Mutations in a minibinder designed against a Mycena polyketide cyclase/dehydrase

The target was a polyketide cyclase/dehydrase from Mycena, possibly a single domain of it.

Target sequence: MSLSPPVESDWPIYLTTTVVINAPQKKVWDTLVDFSAYARSHTDSRKATLLDGSKKPLPGPNPPLAKGNYIGLDVHMPPSMDDSIKPRALTEVIMQVEPERQLVWGSARSAWLFGAQRWHTVTEIDAQTTKLEIIAVFSGLGPGLAKAWMRTTVTACVEGMAAALKRRCE

Starting binder sequence: MLEEILEFIKNMTDEEMEELLEKLEKEFKEEFKEDAEENGIDEEEFEENIEEPMDFLAVMFYDVKLLKQ

Predicted complex (target, then binder):
């Protein structure tokens, strides 16, 4: 049973971006799920690692995506030779995989304080043109300054991801 | 305002970024303390639950810092 897309009225932060990519749908999908290429898309300091349901790294360059497995996202800063600055990492659960059409991941913890989902939908416009729609939603964050920072950074990151994916496909 | 915030983030040193994140974590804890008490969340559980949004924010901040623009 597939998840229903987020409804804007249910989420204090609801962000969406849509880009048109001049590439076939399969190429866009294959590029989206090629997590081994994440460092090239975001710089050499960032890694994305597919993890099994026990959060252990899956073998191989492109292991299969599965609901209930995890994605480890970590930032290794280029000036990380300064041991006083600790690495930052985020682990999210894969919530839905519809091959060549949709990938959803989100927060692994309780939604009381923090809930997050990121939806990626790939839709064919024609044989050489594909629409990528990204929906990012967050719950449990307090109002004020923290929300403004989160909204700003997530918007930039989602738009950056979409732009990078477009560049790699074209 | 969005571009101004992004340029501020992009121009921060790593030390300044960590100071900002620590400040935001303190503000998060202060903002959510009353809500945690109202929902019966003890301090240990609260501290564990604050970690994920702060890690999320940190990853997003560093991702913005690394964007090519």
């Amino acid at each position: 049973m597939s998840l229903s897309p987020p409804v804007e009225s249910d989420w204090p932060i609801y962000l969406t971006t849509t880009v048109v990519i001049n590439a076939p749908q399969k190429k866009v999908w294959d590029t989206l799920v090629d997590f081994s290429a994440y460092a090239r898309s975001h710089t050499d300091s960032r890694k994305a690692t597919l993890l099994d349901g026990s959060k252990k790294p899956l073998p191989g360059p492109n292991p299969p995506l599965a609901k209930g497995n995890y994605i480890g996202l970590d930032v290794h800063m280029p000036p990380s030779m300064d041991d006083s600055i600790k690495p930052r990492a985020l682990t999210e659960v894969i919530m839905q995989v519809e091959p060549e059409r949709q990938l959803v991941w989100g927060s692994a913890r309780s939604a009381w304080l923090f809930g997050a989902q990121r939806w990626h939908t790939v839709t064919e416009i024609d044989a050489q043109t594909t629409k990528l729609e990204i929906i990012a939603v967050f719950s449990g964050l307090g109002p004020g300054l923290a929300k403004a920072w989160m909204r700003t950074t997530v918007t930039a990151c989602v738009e950056g991801m979409a732009a990078a994916l477009k560049r790699r496909c074209e | 305002m969005l571009e101004e915030i992004l340029e501020f983030i992009k121009n921060m040193t790593d030390e300044e970024m960590e100071e900002l994140l620590e400040k935001l974590e303190k503000e998060f804890k202060e903002e959510f303390k009353e809500d945690a008490e109202e929902n019966g969340i003890d301090e240990e559980e609260f501290e564990e639950n604050i970690e994920e949004p702060m890690d999320f924010l940190a990853v997003m901040f560093y991702d913005v810092k690394l964007l090519k623009q």

All structures and binding effects described here were predicted by computation, and none was measured.

The first mutant changed binder Glu18 to Tyr and Leu20 to Ile. Glu18 had touched target Ile85 and formed a salt bridge with target Arg88, while Leu20 lay against target Trp149. The mutant was predicted to bind about as well as the starting design, which remained the baseline. Tyr18 met target Met77, Met81 and Ile85, and Ile20 made no lasting contact. The new nonpolar contacts may have offset the losses.

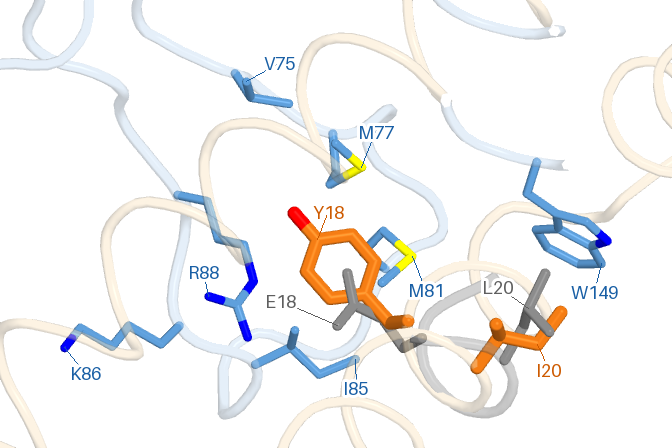
Glu18 to Tyr and Leu20 to Ile near target Ile85, Arg88 and Trp149, with old side chains gray, new ones orange and target residues blue. These views use one predicted model apiece and draw its polar contacts as dashes; the text goes by what most predictions agree on, which may be fewer bonds.

The next mutant combined Ile5 to Val, Leu20 to Phe, Ile41 to Arg and Ile50 to Met. Ile5 had touched target Trp149 and Thr152, and the other three had touched target Trp149, Trp112 and Leu113, respectively. By the score it was level with the baseline, and it was set aside. Every replacement kept the same partners, suggesting some latitude in side-chain shape at these sites.

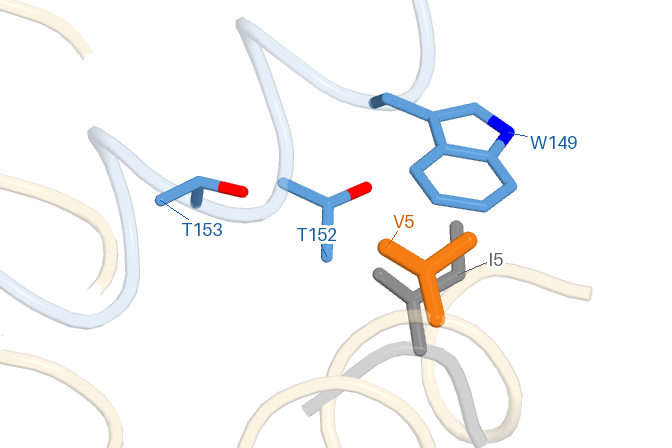
Ile5 to Val beside target Trp149, Thr152 and Thr153.

Leu24 to Lys, Ile50 to Val, Asp55 to Asn and Phe56 to Tyr were tested together. On the target, Leu24 had touched Trp149, Ile50 had touched Leu113, Asp55 had paired with Arg88, and Phe56 had sat among Leu90, Phe114, Phe138 and Met150. This mutant was predicted to bind better and became the baseline. The binder shifted, although Lys24 and Val50 kept their partners. Tyr56 exchanged target Met150 for Ala116, and Asn55 hydrogen-bonded to target Arg88 and the Ala89 backbone. An amide can both donate and accept hydrogen bonds, which may suit this strand, but its contribution was not isolated.

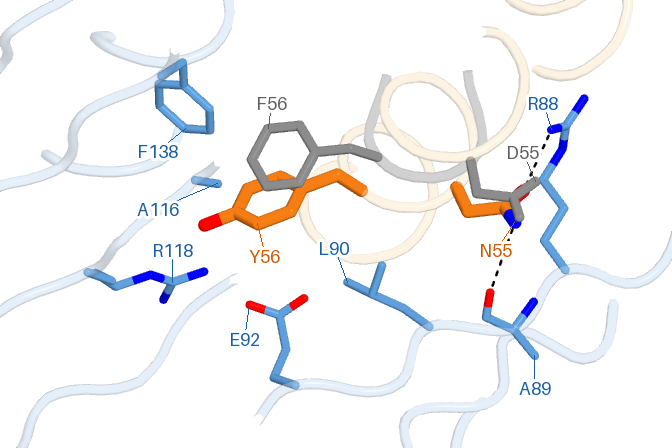
Phe56 to Tyr and Asp55 to Asn near target Arg88, Ala89, Leu90 and Phe138.

Reverting Tyr56 to Phe removed the hydroxyl from a ring lying against target Leu90, Phe114, Ala116 and Phe138. Predicted binding was essentially unchanged, and Tyr56 was retained. Phe56 touched the same four residues, implying that the hydroxyl added little and that the preceding gain came from the other mutations.

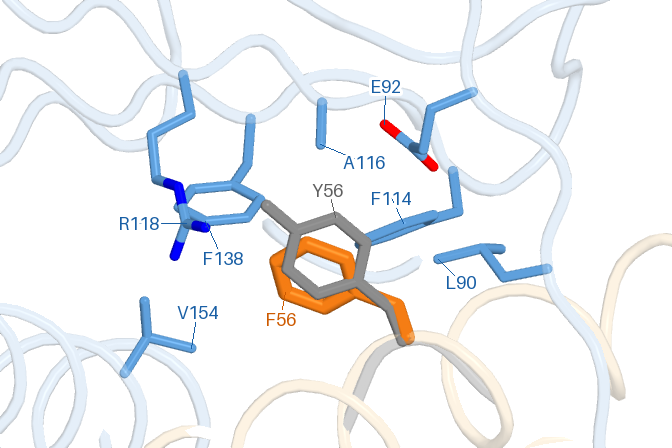
Tyr56 to Phe among target Leu90, Phe114, Ala116 and Phe138.

Glu18 to Gln and Glu25 to Gln neutralized two binder acids, the first salt-bridged to target Arg88 and the second only grazing it. The model made this mutant far less likely to bind, and it was dropped. Both glutamines made only marginal contacts, and binder Leu21 lost Arg88. Tyr18 had given up the same bridge without a net penalty, but it had added other contacts, and Asp55 was then still present. Arg88 may therefore need a nearby acid or compensating packing.

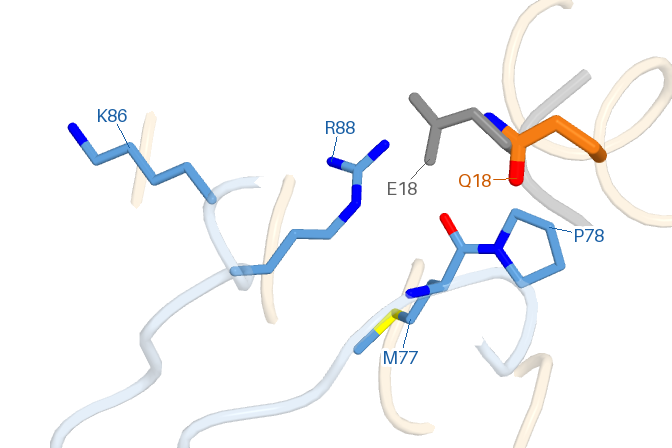
Glu18 to Gln near target Met77, Pro78, Lys86 and Arg88.

Another mutant carried Ile9 to Met, Leu20 to Asn, Phe28 to Lys and Glu52 to Lys. Ile9 had brushed target Thr153 and Cys157, Leu20 had touched target Trp149, and Phe28 had touched target Leu141 and Ala146. Glu52 had lain against target Phe114, salt-bridged to Arg109 and close to Glu92. Predicted binding was far worse, so the baseline stood. The model could not place the binder reliably, leaving no contacts to interpret. Two hydrophobic residues turning polar and a charge reversal beside Arg109 were all plausible causes.

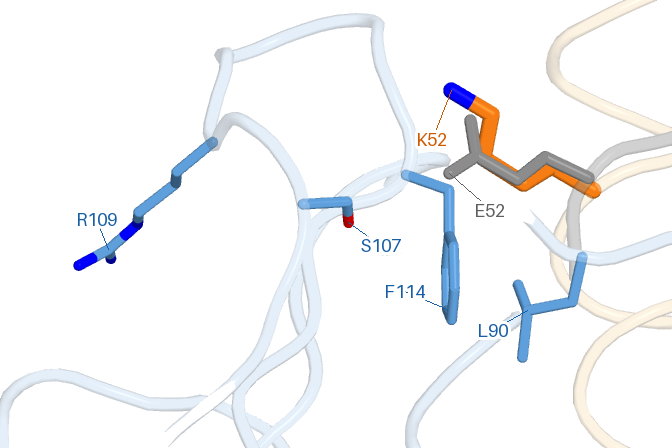
Glu52 to Lys with target Leu90, Ser107, Arg109 and Phe114.

Phe32 to Tyr was paired with Pro53 to Leu. Phe32 had contacted target Leu113, Leu141 and Gly142, and Pro53 only target Phe114. The pair was superior by the score, and both mutations entered the baseline. Tyr32 moved to target Pro143 and Gly144, while Leu53 kept Phe114 and reached target Leu145 and Met150. Leucine probably covered this hydrophobic patch more fully, and unlike proline it supplies a backbone NH to its helix. Neither mutation was tested alone.

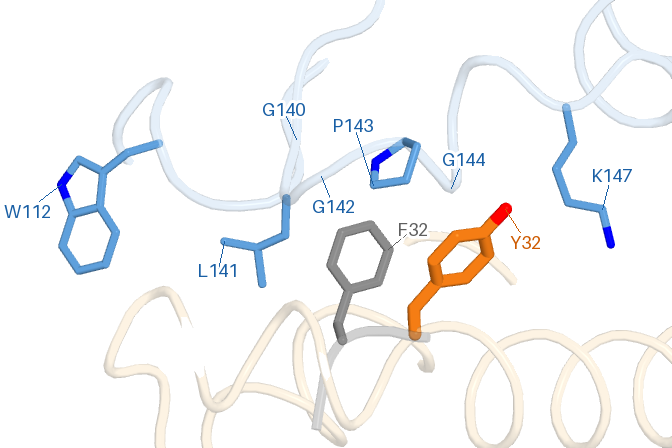
Phe32 to Tyr beside the target loop from Gly140 to Gly144.

Ile41 to Met altered a binder loop residue that rested on target Trp112. The mutant was about as likely to bind, by the model, and was not carried forward. Met41 kept the contact, as Arg41 had, so this position appeared to accept varied side chains.

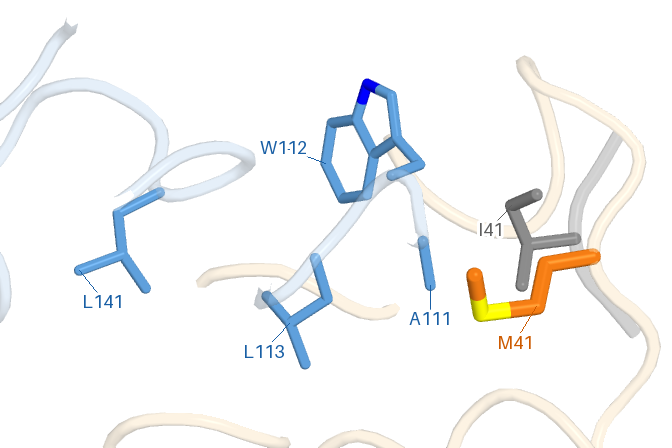
Ile41 to Met near target Ala111, Trp112 and Leu113.

Met60 to Leu changed a residue in the binder's third helix that touched target Val154 and Cys157. Predicted binding improved, and the mutant became the baseline. Leu60 kept both partners and added target Met161, while binder Tyr56 gained target Met150. The branched, less flexible leucine probably fitted this nonpolar helix face more closely. As the only mutation, it could be credited with the gain.

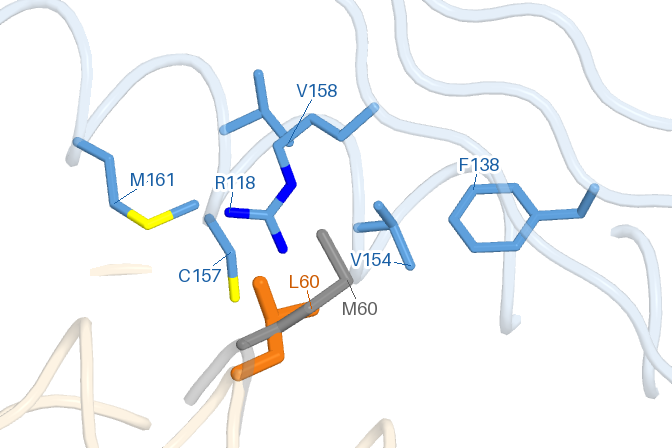
Met60 to Leu among target Val154, Cys157 and Met161.

Phe61 to Ile was combined with Leu66 to Ala. Phe61 had spanned target Trp149, Thr153 and Cys157, and Leu66 had lain along target Arg46. The result was far inferior by the score and was discarded. Ile61 reached only Thr153, and Ala66 had no persistent partner. Both smaller side chains probably left target surface uncovered.

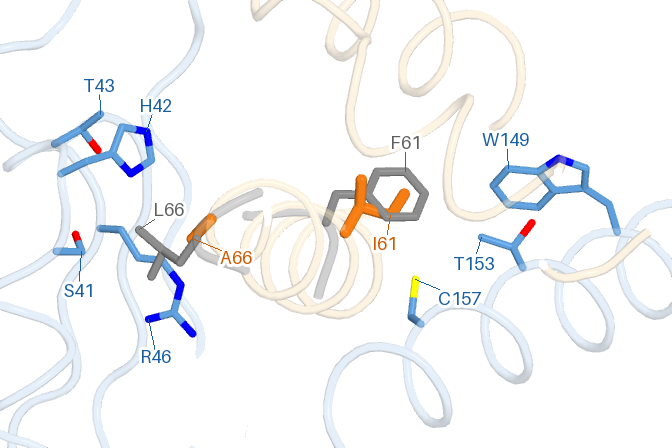
Phe61 to Ile and Leu66 to Ala near target Arg46, Trp149, Thr153 and Cys157.

The following mutant changed Phe28 to Met, Asp35 to Lys, Phe61 to Met and Leu67 to Phe. On the target, Phe28 had touched Ala146 and Trp149, Asp35 had touched Trp112, Phe61 had covered Trp149, Thr153 and Cys157, and Leu67 had met Gly160, Met161 and Ala164. It was much less likely to bind, by the model, and was not kept. Lys35 held its contact, but Met28 moved to target Leu113 and Met61 lost Cys157. Phe67 kept Ala164 and turned toward target Tyr38 and Arg168. Binder Glu31 also lost its hydrogen bonds to the backbone of target Leu145 and Ala146, suggesting a disturbance beyond the mutated sites.

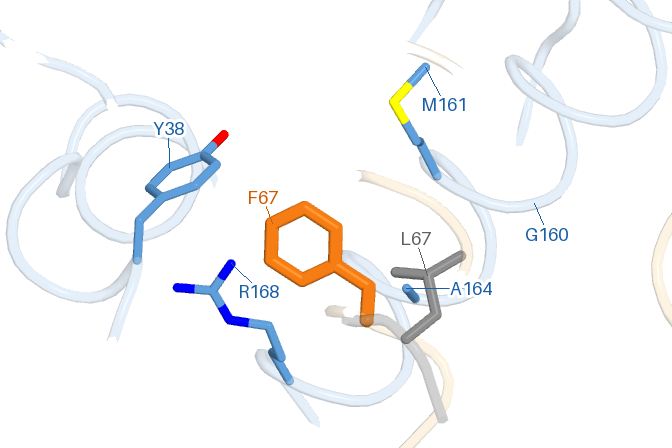
Leu67 to Phe near target Tyr38, Met161, Ala164 and Arg168.

Leu2 to Met, Leu6 to Ser, Phe28 to Tyr and Ala36 to Ile came next. The two leucines had touched target Ala156 and Gly160, respectively, Phe28 had touched target Ala146 and Trp149, and Ala36 had touched target Trp112. Predicted binding fell sharply, and the baseline was retained. Met2 moved to target Thr152 and Tyr28 to target Gly144, while Ser6 only skimmed Ala156 and Ile36 lost contact. Binder Glu31 traded its backbone hydrogen bonds for a salt bridge to target Lys147. Both the first and second binder helices seemed less well seated.

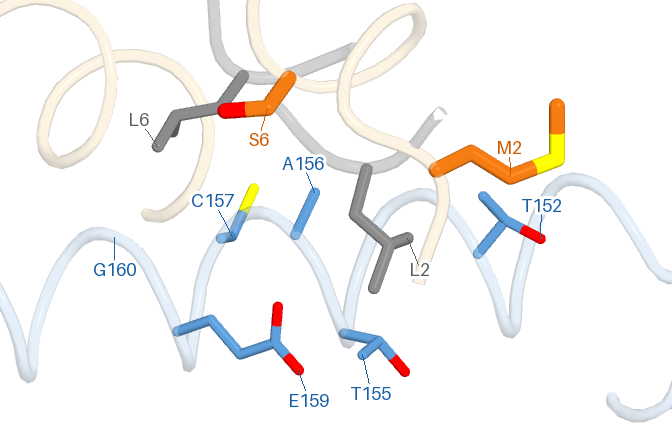
Leu2 to Met and Leu6 to Ser along target Thr152, Ala156 and Gly160.

Leu2 to Ala and Asp63 to Thr replaced a contact with target Ala156 and a salt bridge to target Arg46, respectively. This mutant was predicted to bind far worse and was dropped. The binder changed position, with Ala2 just reaching target Thr152 and Thr63 lying against target Cys157. Losing either the charge pair or the leucine's bulk could have loosened it.

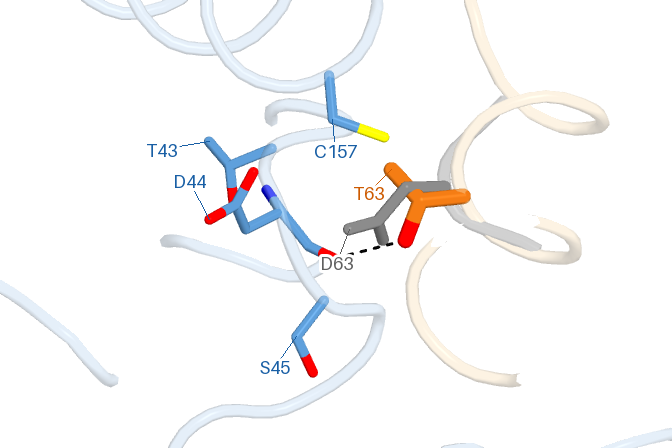
Asp63 to Thr near target Thr43, Ser45 and Cys157, with the old binder overlaid on the new pose.

A further mutant combined Tyr32 to Phe, Asn49 to Gln, Met54 to Phe and Asp63 to Thr. In this baseline, Tyr32 touched target Leu113, Leu141, Gly142 and Ala146 and hydrogen-bonded to the Gly142 backbone. Asn49 bonded to the backbone of target Trp112 and Leu113, Met54 grazed target Arg88, and Asp63 paired with target Arg46. By the score the mutant was far inferior, and it was set aside. The pose moved, Phe32 lacked the Gly142 bond, and Gln49 kept only the Leu113 bond. Phe54 remained peripheral, and Thr63 formed a neutral hydrogen bond to Arg46. The weakened polar anchoring may have accounted for the decline.

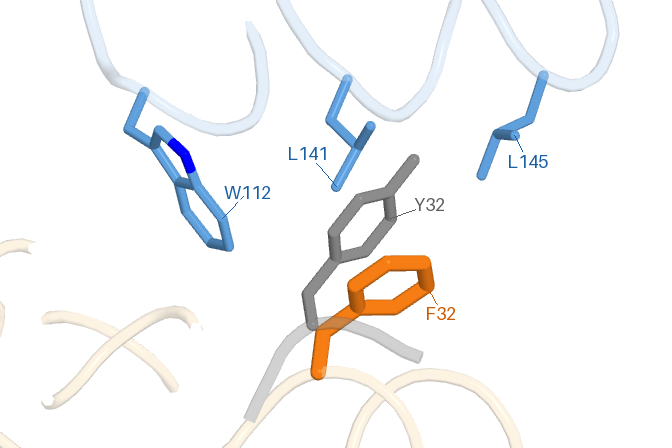
Tyr32 to Phe near target Trp112, Leu141 and Leu145, with the old binder overlaid on the new pose.

Tyr32 to Phe was also tested with Leu66 to His. Tyr32 had supplied the bond to target Gly142, and Leu66 had rested on target Arg46. The model rated binding much less likely, and the baseline stayed. In a shifted pose, Phe32 touched target Trp112, Leu113, Leu141 and Leu145, and His66 moved to target Thr43. The hydroxyl may have helped position the binder on the loop, although the Leu66 mutation could equally have been responsible.

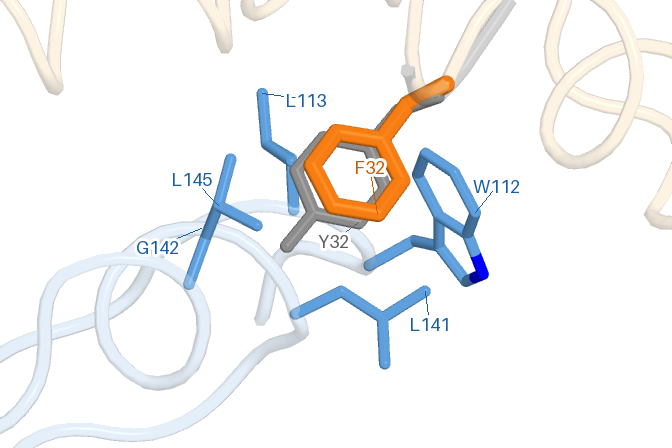
Tyr32 to Phe near target Leu113, Leu141 and Gly142, with the old binder overlaid on the new pose.

Phe28 to Tyr, Ala36 to Arg, Ile41 to Ala and Glu51 to Tyr were made together. Phe28 had touched target Ala146 and Trp149, Ala36 and Ile41 had flanked target Trp112, and Glu51 had paired with target Lys86. The mutant was predicted to bind worse and was not adopted. Tyr28 hydrogen-bonded to the Ala146 backbone but lost Trp149, and Tyr51 gave up the salt bridge. Ala41 still reached Trp112, whereas Arg36 and binder Asp35 did not. The new bond apparently could not repay these losses.

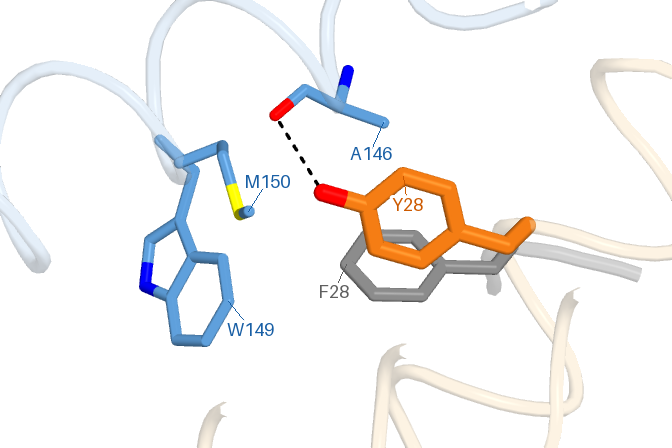
Phe28 to Tyr beside target Ala146, Trp149 and Met150.

Lys24 to Met, Met54 to Gln, Leu60 to Asn and Phe61 to Trp formed another mutant. On the target, Lys24 had touched Trp149, Met54 had brushed Arg88, Leu60 had met Val154, Cys157 and Met161, and Phe61 had covered Trp149, Thr153 and Cys157. Predicted binding was far worse, and the mutant was discarded. Met24 and Gln54 made only faint contacts. Asn60 hydrogen-bonded to target Arg118 but lost Val154 and Met161, and Trp61 swung away to target Met77. A polar residue at 60 and a larger ring at 61 probably both fitted the target helix poorly.

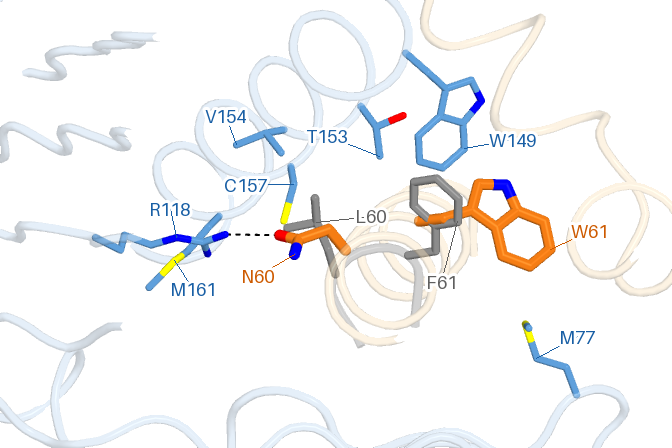
Leu60 to Asn and Phe61 to Trp among target Met77, Arg118, Trp149 and Cys157.

The best design was the baseline established by Met60 to Leu, which also carried Leu24 to Lys, Phe32 to Tyr, Ile50 to Val, Pro53 to Leu, Asp55 to Asn and Phe56 to Tyr. It was predicted to bind far better than the starting design, with a confidently modelled interface.

Final binder sequence: MLEEILEFIKNMTDEEMEELLEKKEKEFKEEYKEDAEENGIDEEEFEENVEELMNYLAVLFYDVKLLKQ

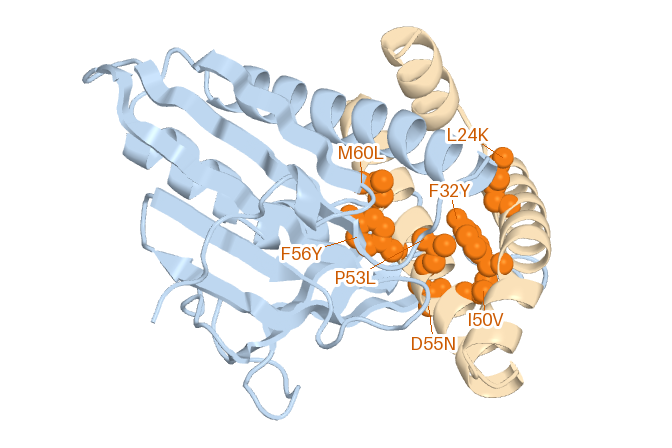
The final complex, with the target pale blue, the binder pale orange and side chains that differ from the start shown as orange spheres.

The predictions favored a largely hydrophobic interface carried by the binder's third helix. It placed Leu53 against target Phe114 and Met150, either Tyr or Phe at 56 among target Leu90, Phe114 and Phe138, and Phe61 across target Trp149, Thr153 and Cys157. Leu60 against target Val154, Cys157 and Met161 was the best-supported choice, being the only gain traced to a single mutation. Phe28 and leucines at 2, 6, 66 and 67 extended the nonpolar contact.

Around this core, the predictions favored acids at binder positions 18, 51 and 63, facing target Arg88, Lys86 and Arg46. They also favored hydrogen bonds to the target backbone from Glu31, Tyr32, Asn49 and Asn55. Positions 5, 41 and 50 tolerated substitution. The model disfavored mutants that replaced Phe28, Phe61 or Leu66, made position 60 polar, removed the Tyr32 hydroxyl or neutralized Asp63, although each of these changes was tested only alongside other mutations.